Designing a small binder for adenylyl cyclase-associated protein 1

The target is adenylyl cyclase-associated protein 1, a regulator of the actin cytoskeleton, possibly represented here by just one domain. The site is a set of β-strands and their connecting loops, with exposed backbone, hydrophobic side chains and an acidic patch.

The target sequence is: MNNVVYMFNCVNSTVVVKGKLNSVFMDSCKKSSVVFDSLVSSVEFVNCQSVQMQVLGKVPTISIDKTDGCQMYLSPESLDVEIVSSKSSEMNVLVPKGNGDYAEYPIPEQFKTTVAKSGLSTTVIESKG

The 91-residue starting binder is: EELKYAAVKVGGGLVFLPNFDKEPQLSAEELEEFKEGFEYRLRRRVSSEEEYERRKERLDEVFEEIKENGNTLTAEEFERLMEIIGLSLVQ

In silico complex, binder last:
């Protein structure tokens, strides 16, 4: 399966795609959403602002790059998804509770790096309540 | 069920869907922004400067062809762009 959906420069838009796809791409989209079933490979966000996604089936990988504001609504089938982020902020993963509601979890954005004998040591700084 | 790509205007932008039946025409500014998105993805998908430059040359060729055809993006050109960044759309 090599079919894709590629969104480019969309504003205030929602796209719902049916059927099996290899990948979904959002490029330079703002205030826009994508809803899809299952992907063979990945959904990727690059240079987006205030975007959302909802997977109804299974997605193996979510890639977020140069994006500020990304809401990711997962399905029960996608709880093993790997999420890779870089140069991005305001990223939240919404995990289904099983009653139609979601629990919201932010992806870390703050890190502490120190010098060590073998080079650098980096840890995530946990947000305080 | 058989899927084809579709290229439609949505919210001032473009969406390329399976079930392509229309070739979009982009403004010069839109085309440049579109190209920059592919260049960025290419940079992140290759590990060496030499490989980037080789694929960048192929990318530039596709965009020049689009310009020569009135900034009209064909399904074949879209497939070539995706292949250049490492994703085959056909098979």

All structures and effects on binding described here are computed, and none has been measured.

At the start, the binder's second strand pairs with the target backbone at Y6 and F8. Its first helix lays F34 and F38 against target Y6 and brings Y40, R41, R44 and R45 to the area around target E44 and D65. Each mutant is compared with the parent sequence, the best design so far, and every change is in the binder.

Is Y5L/L14I/L89S predicted to improve or spoil binding? It seems to do neither, and the parent stays. Binder Y5 and L89 both rest on target V4, whereas L5 has no steady contact and S89 only grazes target N2. I14 keeps the backbone hydrogen bond to target F8. The lost packing on V4 appears dispensable.

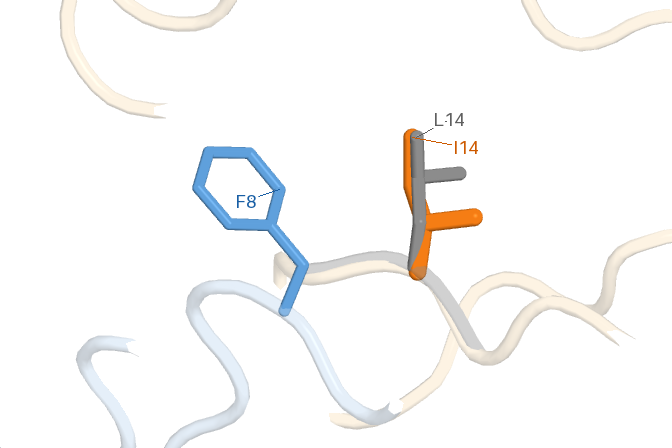
L14I beside target F8, with the old side chain in gray, the new one in orange and the target in blue. Here and below, any dashes link polar atoms that lie close in one sampled model; the description keeps to bonds found in a majority of the models.

Will the target be bound less tightly after E30A/R41M? Yes, by prediction, and no reliable pose emerges. Binder E30 hardly reaches target F8, but R41 lies across target F25 and V46, hydrogen bonds to the M26 backbone and forms a salt bridge with E44. Methionine lacks the charged tip, making R41M the likelier cause, though this pair cannot settle it.

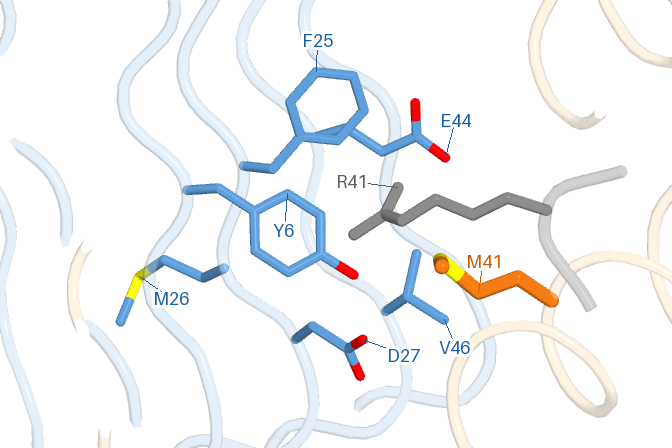
R41M with target F25, M26, E44 and V46.

Does R44F compromise predicted binding? Yes, and the model can no longer place the binder with confidence. Binder R44 forms a salt bridge with target D65 and a hydrogen bond with S86. Phenylalanine can make neither, which probably outweighs any relief from removing a positive charge near target K87.

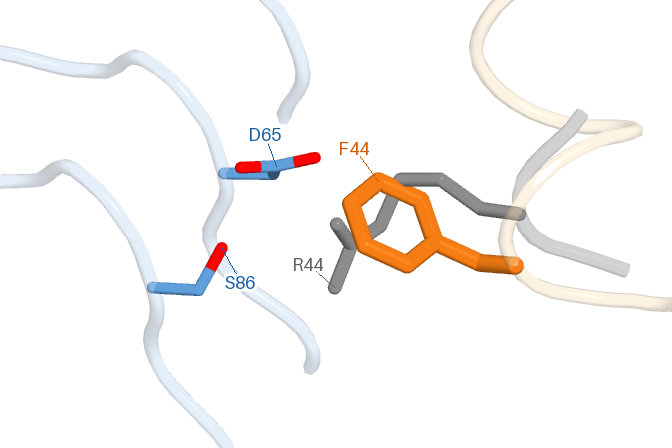
R44F with target D65 and S86.

Should we expect Y5F/R44F/L87K to help or harm binding? It is predicted to harm it, again leaving the pose uncertain. Binder position 5 gives up its hydroxyl, and a charged lysine replaces the leucine lying on target F25. Since R44F is harmful alone, we learn little about its companions.

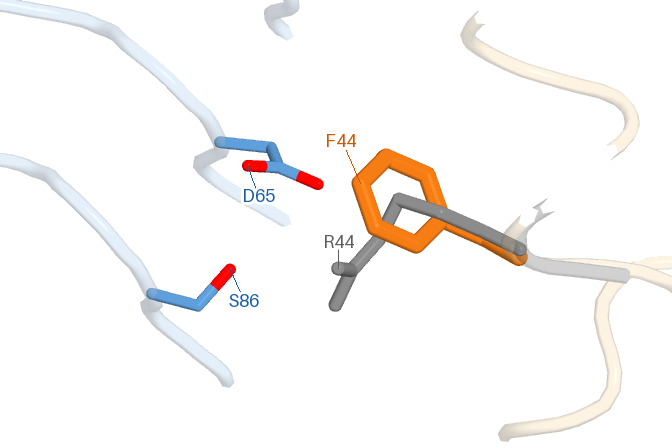
R44F and target D65 and S86, in an overlay of the two designs.

Is a looser hold on the target predicted after L17E/R41A/S88A? Yes, and there is no dependable pose to inspect. Binder L17 covers target V5, a hydrophobic partner poorly suited to glutamate, and alanine removes nearly all of R41's side chain. S88 only brushes target N2. Either of the first two changes could be responsible.

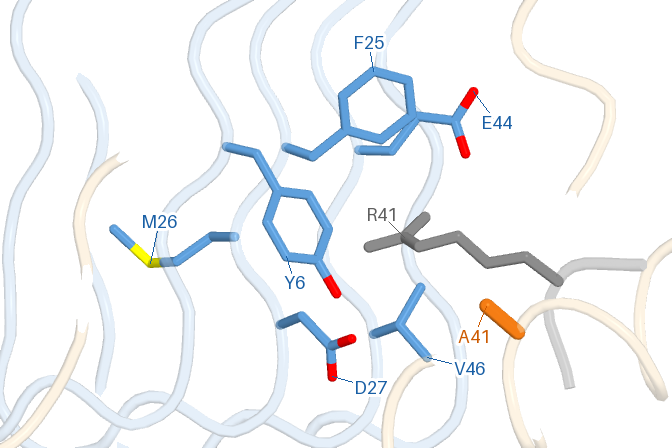
R41A with target F25, E44 and V46.

Does A7E weaken the modelled interaction? It doesn't; it strengthens it, and this mutant becomes the parent sequence. Binder A7, in the first strand, has no steady contact, while E7 makes a backbone hydrogen bond with target V16. Binder Y5 and K9 now pair with the backbone of target K18 and T14, and L3 settles on V17. Some bonds elsewhere go, including binder R44's to target S86. The gain probably comes from the whole strand zipping onto the target, although these contacts don't explain why glutamate encourages that.

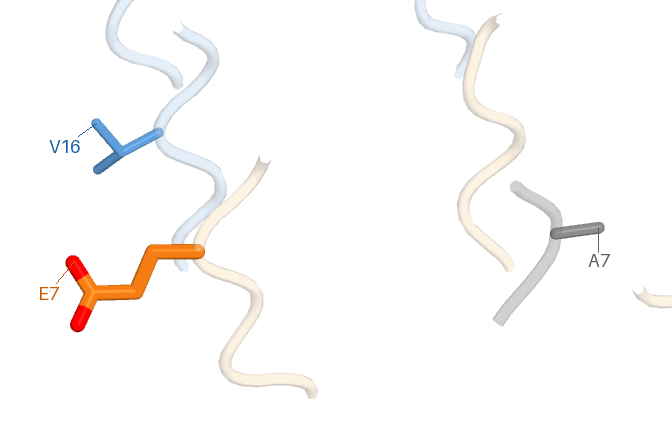
A7E and target V16, in an overlay of the two designs.

Does E7W/R45N tend to improve or spoil predicted binding? It tends to spoil it. W7 loses the backbone bond to target V16 and merely skims T14 and V15, while binder L3, Y5 and V8 lose contacts along the same strand. N45 also gives up the salt bridge to target E44. Two regions suffer together, so the blame cannot be divided.

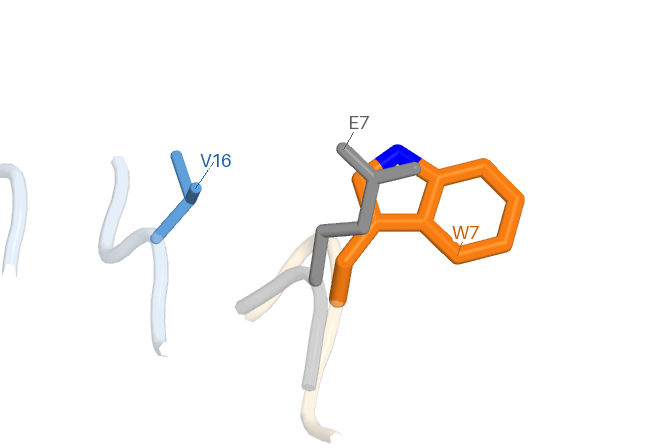
E7W beside target V16.

Will modelled binding be less tight after E7Y? Yes, far less, with no trustworthy pose. This time the binder residue paired with target V16 changes alone. Tyrosine has the same backbone atoms as glutamate, so the side chain must matter indirectly, perhaps because a bulky ring keeps the strands from lining up. That would fit the tryptophan mutant too.

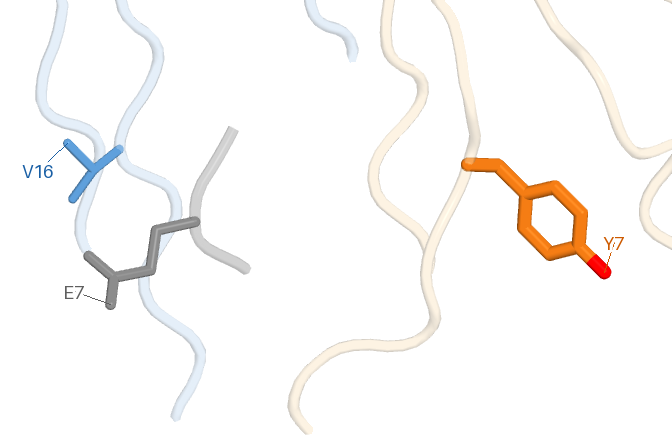
E7Y and target V16, in an overlay of the two designs.

Is E30Q expected to compromise binding? No, predicted binding is intact, and the parent is kept. Binder E30 sits on the first helix at the fringe of target F8, and Q30 makes only glancing contact with F8 and N9. Its charge seems to matter little.

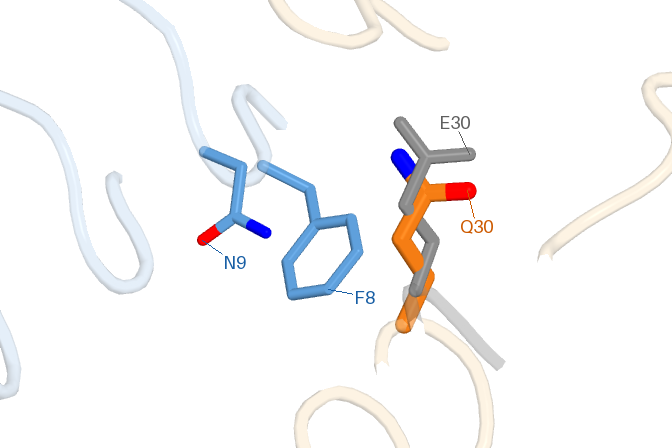
E30Q near target F8 and N9.

Does the prediction improve or worsen with K4E/L87E? It improves greatly, and both changes pass into the parent sequence. In the first strand, binder E4 keeps the backbone bond that K4 makes with target K18 and adds packing on G19. It may also suit a neighborhood holding target K18 and K20, though no salt bridge appears. In the tail, binder E87 still lies on target F25, as leucine does, and adds hydrogen bonds to N22 and S23. Glutamate's carbon stem and polar tip seem to match this mixed surface, but neither change is tested alone.

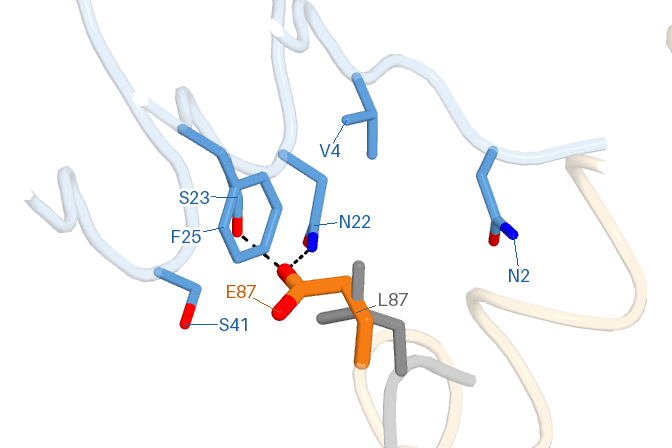
L87E with target N22, S23 and F25.

Will the target be held less tightly after L3I/F16Y? Yes, much less tightly in the prediction. Binder residue 3 moves from target V17 to N3 and L21. Y16, in the second strand, keeps its backbone bond to target Y6 but loses phenylalanine's packing there. The first strand also seems to slip, with binder Y5 leaving target K18 for V17 and binder A6 pairing with V16. Either change might set this off.

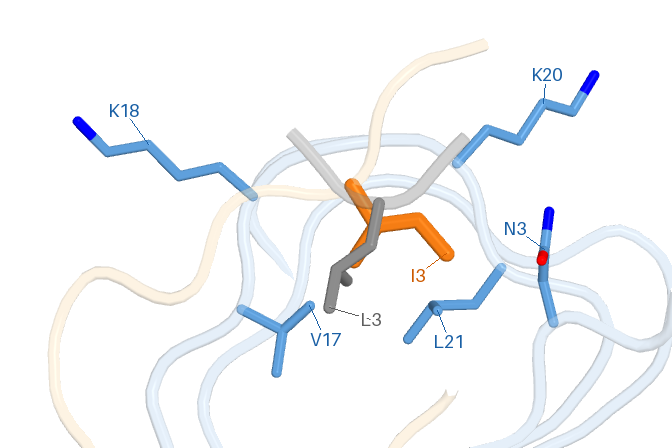
L3I with target N3, V17 and L21.

Does E2D/L3I/G86E undermine computed binding? No, it is about the same, and the parent stands. Here binder I3 stays on target V17, while D2, like E2, scarcely meets N3. E86 gains hydrogen bonds to target N22 and S23 that glycine lacks, with no net benefit. Isoleucine can evidently be tolerated, which shifts suspicion for the previous result toward F16Y.

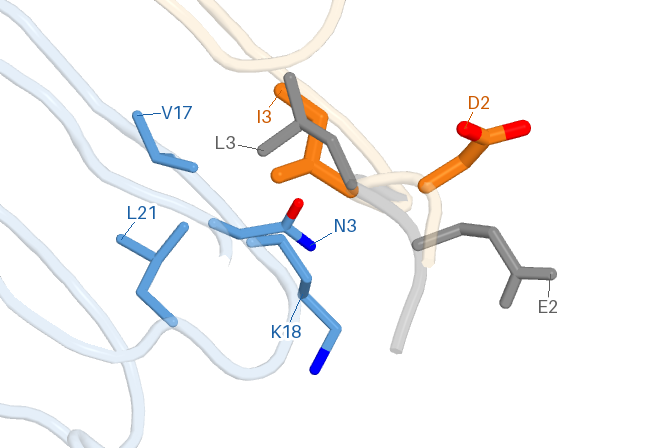
L3I and E2D near target N3, V17 and L21.

Is E1Q/Y5E expected to improve or spoil binding to the target? It seems to do neither, so it is not carried forward. Q1 loses the backbone hydrogen bond from binder E1 to target N3. E5 preserves both the backbone bond and the packing that tyrosine has with target K18, suggesting that this position needs no aromatic ring.

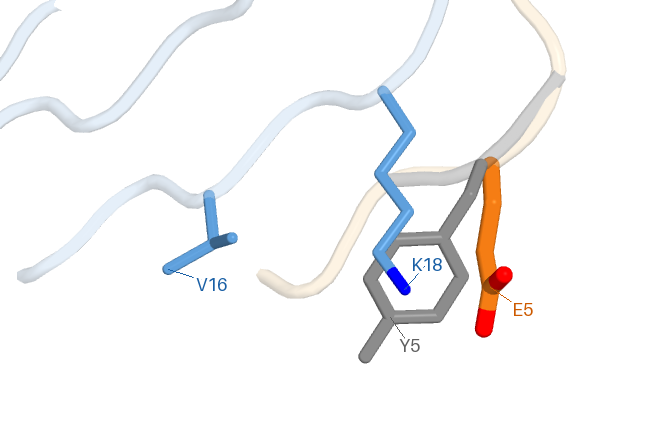
Y5E with target V16 and K18.

Should we expect weaker binding after R41M alone? Yes, the prediction is far weaker. In the current parent, binder R41 forms salt bridges with target D27 and E44, hydrogen bonds to Y6 and packs on F25 and V46. M41 only packs against Y6 and F25, and the first strand shifts as well, pulling binder Y5 off target K18. Hydrophobic contact apparently cannot replace arginine's polar network, consistent with both earlier mutants at this position.

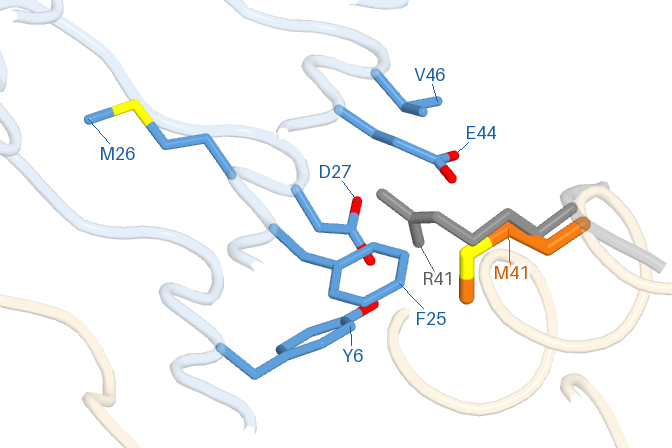
R41M with target Y6, F25, D27, E44 and V46.

Does L3I/Y5E/F16Y compromise binding in the model? Yes, it does. Binder I3 keeps target V17 and adds L21, and E5 even gains a salt bridge with K18. Y16 retains its backbone bond, but its ring again stops packing on target Y6, this time resting on V4. Since L3I and Y5E are each tolerated in other mutants, F16Y is the likeliest culprit, perhaps because its hydroxyl fits poorly in this hydrophobic cluster.

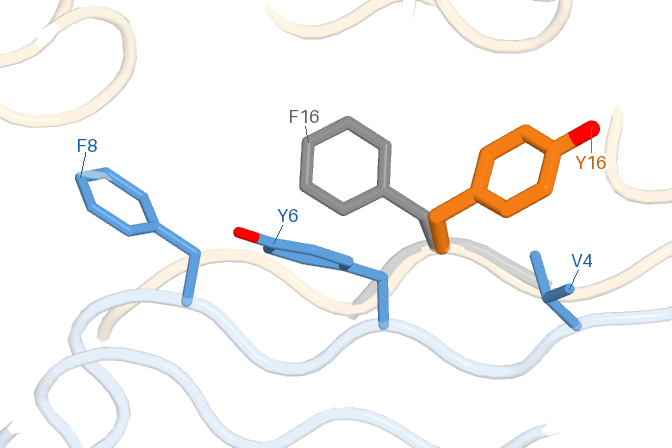
F16Y with target V4, Y6 and F8.

Does E2D/K9T/L14F tend to improve or spoil computed binding? It tends to improve it, and all three changes are kept. Binder D2 hydrogen bonds to target N3, which E2 only approaches. T9 preserves the backbone bond to target T14 with a residue that generally favors strands. F14 keeps its backbone bond to target F8 and adds packing that the parent's leucine lacks. This aromatic contact is a plausible contributor, but no mutant isolates it.

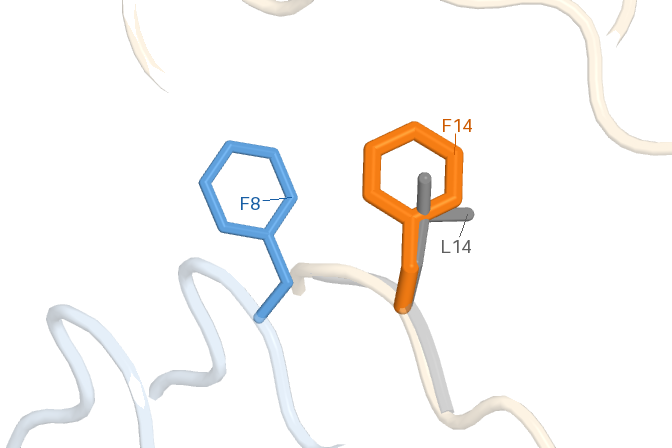
L14F beside target F8.

That mutant is the best overall, with a confidently modelled interface and far better predicted binding than the start. It carries E2D/K4E/A7E/K9T/L14F/L87E, and its sequence is: EDLEYAEVTVGGGFVFLPNFDKEPQLSAEELEEFKEGFEYRLRRRVSSEEEYERRKERLDEVFEEIKENGNTLTAEEFERLMEIIGESLVQ

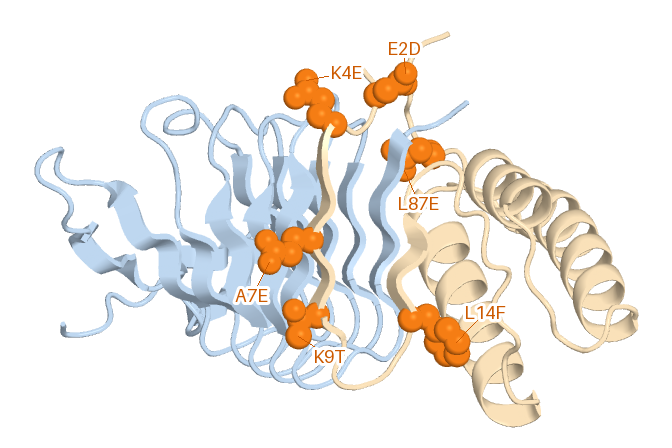
The final complex, with the target in pale blue, the binder in pale orange and side chains that differ from the start as orange spheres.

For this target, the predictions favor a binder that pairs one strand with target T14, V16 and K18 and another with Y6 and F8. Binder position 7 does best with glutamate and poorly with large aromatics, while position 5 appears tolerant. Phenylalanines at binder 14, 16, 34, 38 and 78 cover target V4, Y6 and F8, and tyrosine at 16 is probably best avoided.

The predictions also favor keeping binder R41 and R44 opposite target E44 and D65, where the hydrophobic replacements tried do poorly. Binder Y40 and R45 serve the same acidic patch, though Y40 is never changed and R45 never alone. Finally, glutamates at binder 4 and 87 are favored as a pair, one beside target K18 and G19, the other lying on F25 while hydrogen bonding to N22 and S23.